# A minibinder on the hydrophobic face of a biotin/lipoyl-containing protein

A phenylalanine stood out among the aliphatic side chains of this site, on a biotin/lipoyl-containing protein from Bacillaceae. All structures here were predicted, and every effect on binding was a computed judgment of the interface, never a measurement.

Target sequence: VSTLDTATFLYGMRLGEEIEVEIEKGKTLIVKLVSIGQPLADGTRVVYFELNGQSREVIIKDENIKSSVVSKVKADPKNKEQIGATMPGTVIRVVVEKGDQVKQGDHLIITEAMKMETTVQAPFSGTIKDIYVKDGEAISTGDLLIEITK

Starting binder, 63 residues: SRERRRRRLKEIIEKLGEKILGRGEEGRIIFAAVAVAIIEDEDDEEVAEEAKEYLQEYLRRAQ

Backbone model:
């Protein structure tokens, strides 16, 4: 759904295009896209752009943008209350909410990896303390997904 | 003041998003990069950290 916005004239943002953004009355930020690097092995890309004529480059990682708030935390394998991802994948649906009571074996999260759906199940009975992922989010092995407290 | 800086960064992020995010996946990538660059220019660490949190939330909502 997000990639078919025909109102953008099917162009998106072109290389060398300058966009003026009025950030305050009388103050304009001019952004020029220079290039977007290919994804690197670690999942990062270097973005080259100009900001008011000044060359800038920023390394971005989709996981870094998302994880700067939440997903950088890894589950502690010795802490049974922290439920971590067992493989890389994408969250299809989180089927519980903070505060829900669950029993051992209850489905918590439906994930997809390599076109195979799997479920994350509660390893013991308890109450959902925190949920660190949302529908559609990419996850990596060891990422903290849910914390359950007895 | 710190509160003025917080509000200013949030407003810049919002204005950038309004202009750039509707331009496809490249727009999302460039928006994130430009926002990060602006936040990294902020020398008040607390203000920058709060702006990063706001940016992450903004991107999540714009999915």

That phenylalanine, the target's F49, lay with V31, L33, V47 and V58 beneath binder helix 2. Binder helix 1 ran along target V21 and I23, and the loop between the helices reached target M13. Each mutant was built on the running best and compared with it.

## The hydrophobic patch around F49

A33R with V34T sent computed binding sharply down. Binder A33 had rested on target V47, F49 and V58, and binder V34 on V31, F49 and L51, but the mutant could not be placed reliably. A bulky charge and a hydroxyl probably suited this greasy surface poorly, though their effects could not be separated.

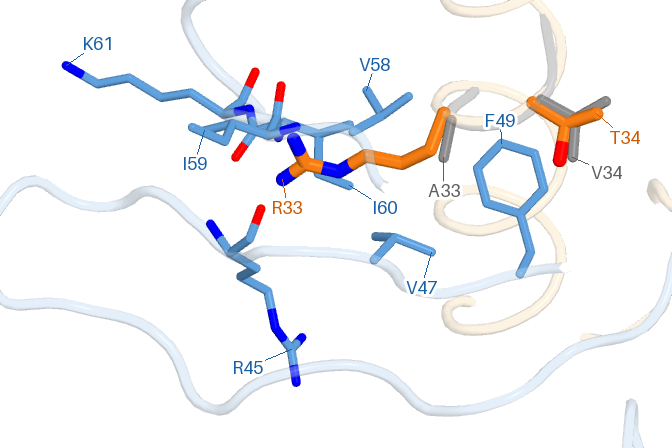
A33R and V34T laid onto the earlier pose near target V47, F49 and V58, with old side chains gray, new ones orange and target residues blue. Only one of the repeated predictions is pictured each time, with dashes for its possible hydrogen bonds; the description keeps to bonds found in a majority of the models.

I20M left computed binding essentially unchanged. The isoleucine in helix 1 had only grazed target M13 and I19, while the more flexible methionine reached V31. That contact brought no clear benefit, and I20 stayed.

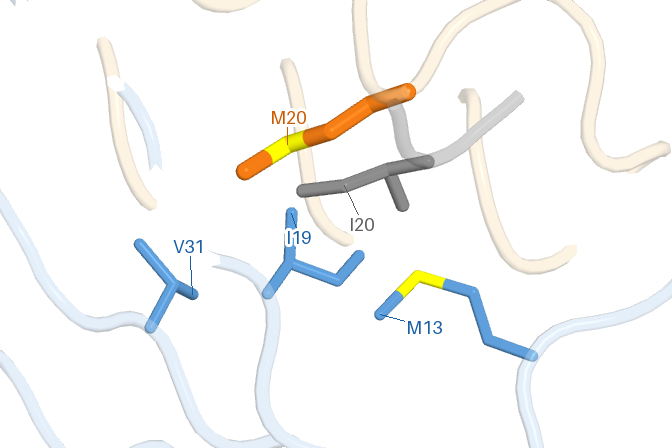
I20M beside target M13, I19 and V31.

I30L was predicted to bind better. Leucine kept the isoleucine's contacts with target M13 and L33 and added V31 and F49, although binder R23 lost touch with target G12. Moving the branch one carbon outward apparently fitted the same hydrophobic bulk more snugly into the patch. This mutant became the running best.

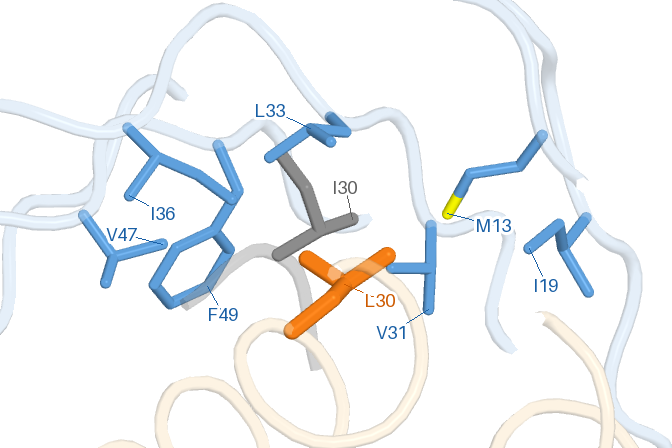
I30L among target M13, V31, L33 and F49.

## The beginning of helix 2

With E26L and I29Y together, the modelled interface improved. Binder position 26 went from a glutamate against target M13 and I36 to a leucine against M13 and L33, a more natural match for nonpolar neighbors. Tyrosine 29 kept the isoleucine's contacts with target I36 and V47, exchanged I60 for R45 and I65, and hydrogen-bonded to D62. Either mutation could have driven the gain, and both were carried forward.

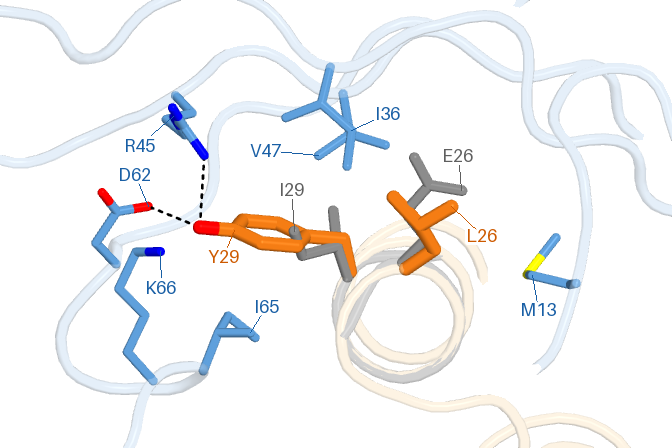
E26L and I29Y near target M13, I36, R45, V47 and D62, with the old binder laid onto the new pose.

The pair K10E and A32T outperformed the running best in silico. Binder position 10 had no lasting target contact in either form, and threonine 32 lay on target I60 as alanine had, so the direct contacts did not explain the gain. Elsewhere, binder R23 acquired a hydrogen bond to the backbone of target G12, and binder E25 a salt bridge to target K134. Both mutations joined the running best.

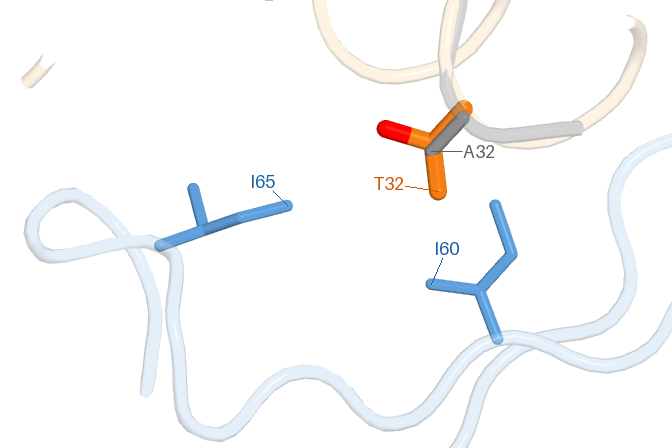
A32T beside target I60 and I65.

Y29W plus A37G was expected to reduce affinity. Tryptophan touched more of the target, adding I60 and I65, but lost the tyrosine's hydrogen bond to D62. Glycine 37 made a backbone hydrogen bond to target R56 yet gave up the alanine's contact with F49, from which binder L30 also withdrew. The missing hydroxyl, thinner cover over F49 or glycine's low helix propensity could each have been responsible.

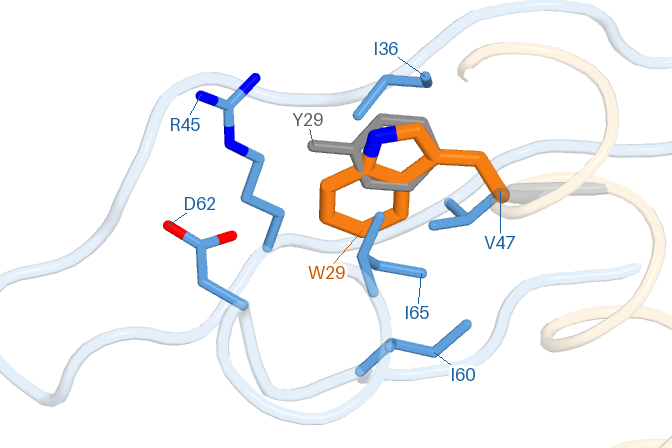
Y29W near target I36, R45, V47 and D62, with the old binder laid onto the new pose.

Computed binding went down with L26Q and R28A. Glutamine still met target M13 and L33 and added I36, but set a polar amide among hydrophobic groups. Binder R28 had held no stable contact, and alanine merely brushed target I65. The R23 hydrogen bond and E25 salt bridge also disappeared from the binder's contacts.

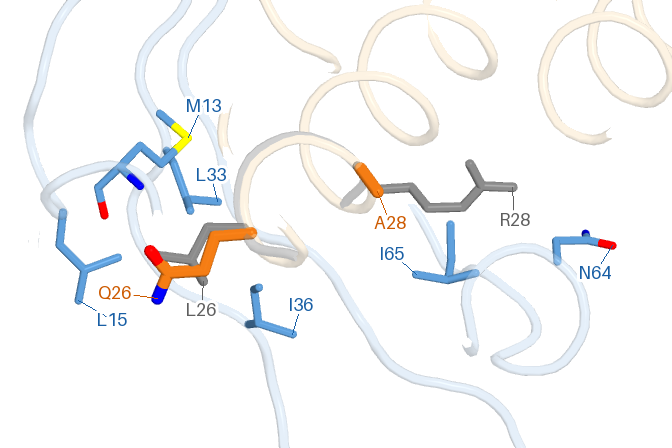
L26Q and R28A near target M13, L33, I36 and I65.

## The loop between the helices

R23W was predicted to bind far worse. Arginine had lain along target Y11, G12, M13 and I19, hydrogen-bonding to the G12 backbone and forming a salt bridge with E17. Tryptophan lay against R14, E17 and I19 with neither polar bond, and the binder shifted. This single mutation suggested that arginine's slender chain and charged tip helped set the pose.

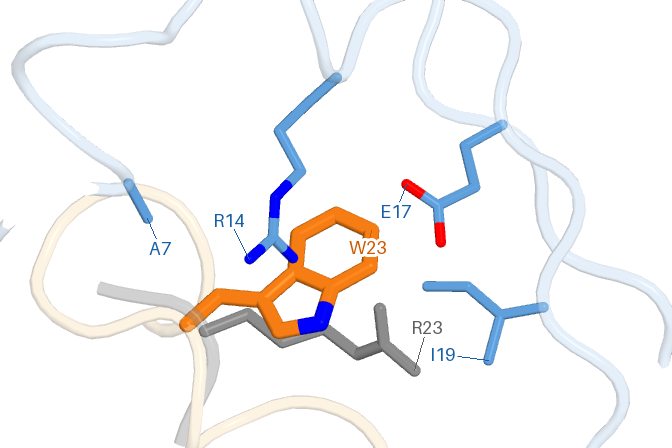
R23W near target R14, E17 and I19, with the old binder laid onto the new pose.

The G22F and R23F mutant underperformed in silico. Phenylalanine 22 settled on target Y11, which glycine had only skimmed, while phenylalanine 23 met Y11, R14 and L15. The arginine's polar bonds were gone, and binder L26 left target M13 and L33. The aromatic contacts apparently did not make up the difference.

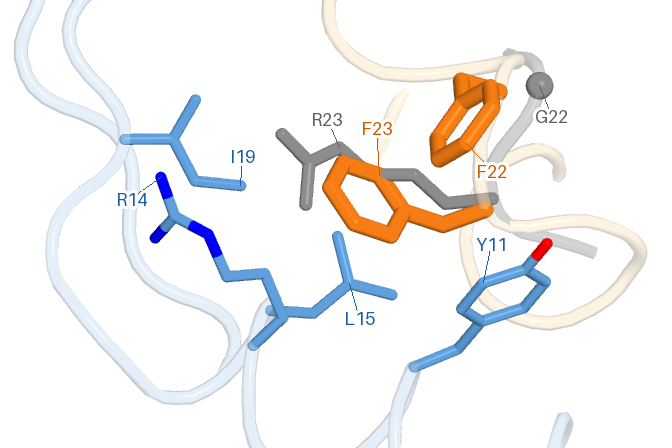
G22F and R23F near target Y11, R14 and L15, with the old binder laid onto the new pose.

When I20F was combined with R23L, the modelled interface deteriorated. Binder position 20 extended its contact from target V21 to I19 and V31, but leucine 23 retained only M13. The lost polar bonds of the loop were again a plausible cause.

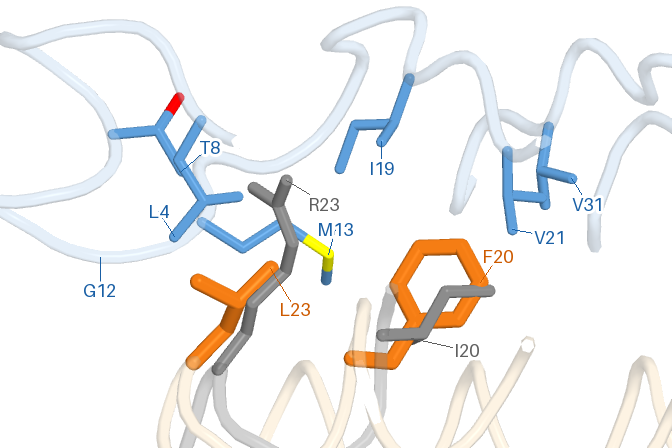
I20F and R23L near target M13, I19, V21 and V31.

## Along helix 2

I38A with D41V lowered computed binding. Binder I38 had lightly touched target L29 and L51, and binder D41 had formed a salt bridge with target R56. Neither replacement held a lasting contact. Losing that charge pair, along with the one between binder E25 and target K134, may have accounted for the decline.

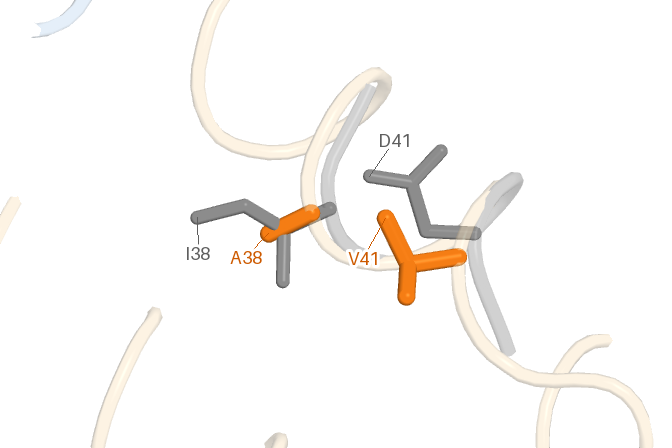
I38A and D41V, with the old binder laid onto the new pose and no target residue close enough to be drawn.

V34A alone was expected to reduce affinity. Valine had pressed against target V31 and F49, whereas alanine scarcely reached them. Removing two methyl groups probably left the patch underfilled, despite new contacts from binder I20 and A33.

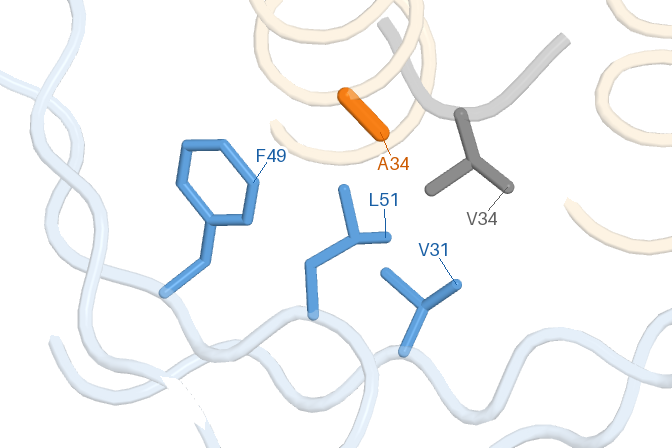
V34A facing target V31, F49 and L51.

L16V and A33L together underperformed by a wide margin in silico. Binder L16 had contacted target V21, and binder A33 had sat on V47 and F49, but no dependable pose emerged for the mutant. As with arginine earlier, a larger residue at 33 may have kept the helix from seating, although neither substitution was tested alone.

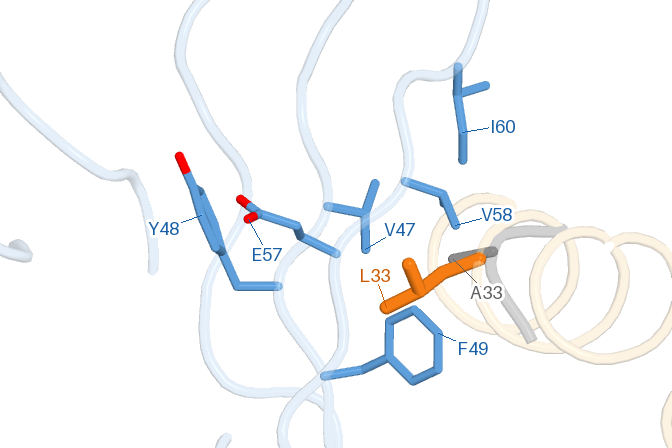
A33L laid onto the earlier pose near target V47, F49 and V58.

For L26W with L30W, computed binding fell steeply. Tryptophan 26 left target M13 and L33 for I36 and R45. Tryptophan 30 kept M13 and L33 but traded V31 and F49 for S35, I36 and V47. The pose moved, suggesting that two indole rings were too much for the space the leucines had filled.

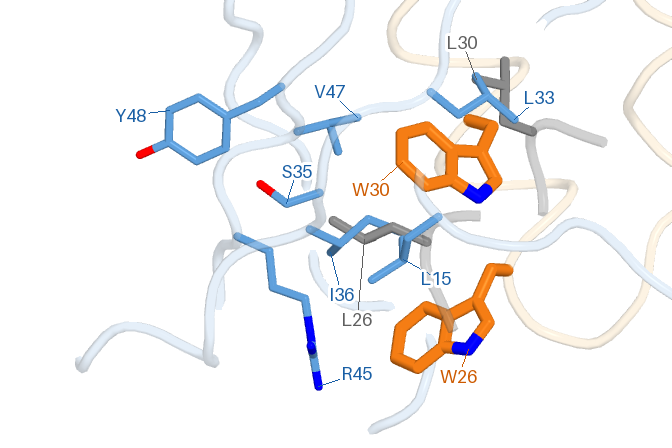
L26W and L30W near target L33, S35, I36, R45 and V47.

## The rim of the site

The mutant carrying R23M and E25Q was predicted to bind worse. Methionine followed much of the arginine's path over target G12, M13 and I19, without its hydrogen bond or salt bridge. Glutamine 25 lost the salt bridge to target K134 and only grazed N64 and G136. Similar shapes seemed unable to stand in for the charges.

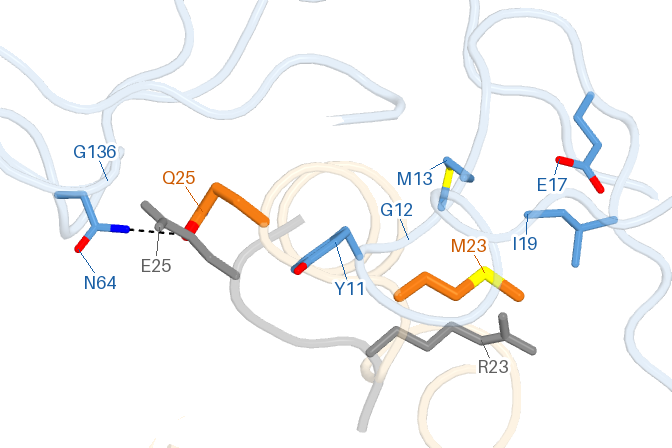
R23M and E25Q near target G12, M13, E17, I19 and N64.

R8E made no appreciable difference to computed binding. Binder R8 had paired with target E24 while lying near the like charge of K27, and glutamate engaged neither consistently. Attraction and repulsion may have roughly cancelled, and R8 was retained.

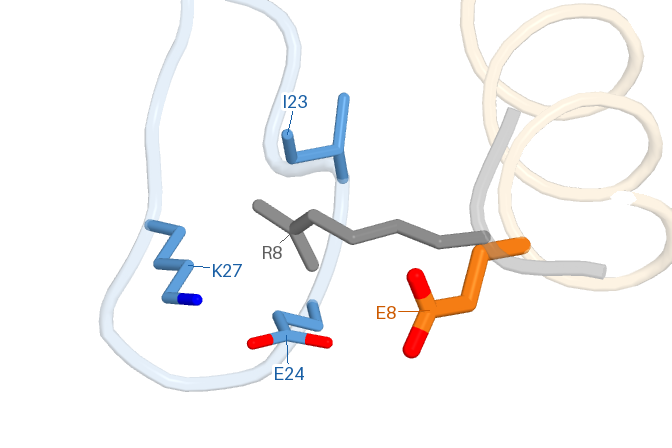
R8E near target I23, E24 and K27.

The modelled interface deteriorated with L26M and R28E. Methionine kept the leucine's contacts with target M13 and L33 and added D135 and G136. Glutamate 28 reached target I65 and K66, where arginine had made no lasting contact. Binder L30 lost target V31, but the contacts offered no clear explanation.

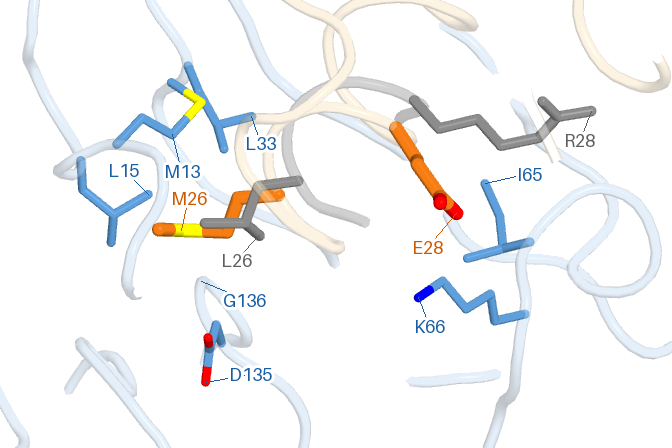
L26M and R28E near target M13, L33, I65, K66 and D135.

Pairing L26N with V34T brought computed binding down. Asparagine stayed on target M13 and L33, added Y11 and hydrogen-bonded to the M13 backbone. Threonine 34 kept target V31 but lost F49, and binder R23 and E25 lost their bonds to target G12 and K134. The new hydrogen bond apparently did not repay making two hydrophobic positions polar.

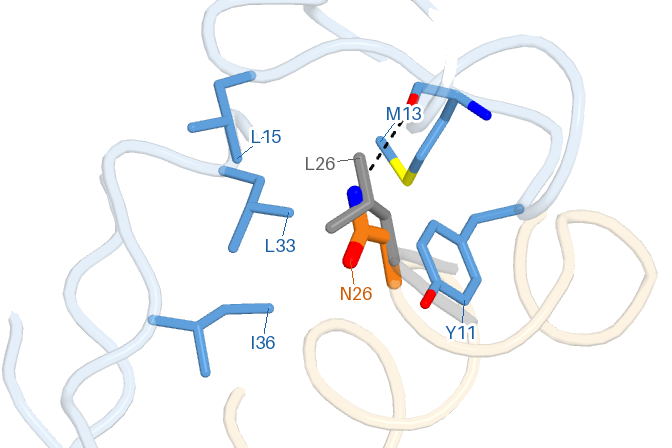
L26N near target Y11, M13 and L33.

## What the target wants

The overall best design carried K10E, E26L, I29Y, I30L and A32T. It was predicted to bind far better than the starting binder, with a confidently modelled interface.

Final binder: SRERRRRRLEEIIEKLGEKILGRGELGRYLFTAVAVAIIEDEDDEEVAEEAKEYLQEYLRRAQ

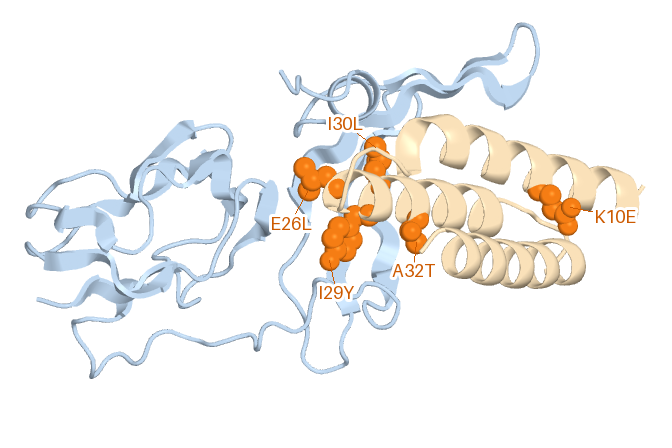
The final complex, with the target pale blue, the binder pale orange and side chains that differ from the start as orange spheres.

The predictions favored closely fitted hydrophobic side chains on binder helix 2: leucine at 30 and valine at 34 over target V31 and F49. Paired mutations also pointed to leucine at 26 against target M13 and L33, small alanines at 33 and 37 over F49, and tyrosine at 29 reaching D62.

Around that core, they favored arginine at binder position 23, bonded to target G12 and E17, and less conclusively acidic residues at 25 and 41 facing target K134 and R56. Binder E10 and T32 helped as a pair for unclear reasons, while positions 8 and 20 each tolerated a substitution.

The changes to avoid, on these predictions, were replacing binder R23, shrinking V34, enlarging A33, and crowding the core with tryptophans or making it polar. Extra contacts alone did not ensure better computed binding.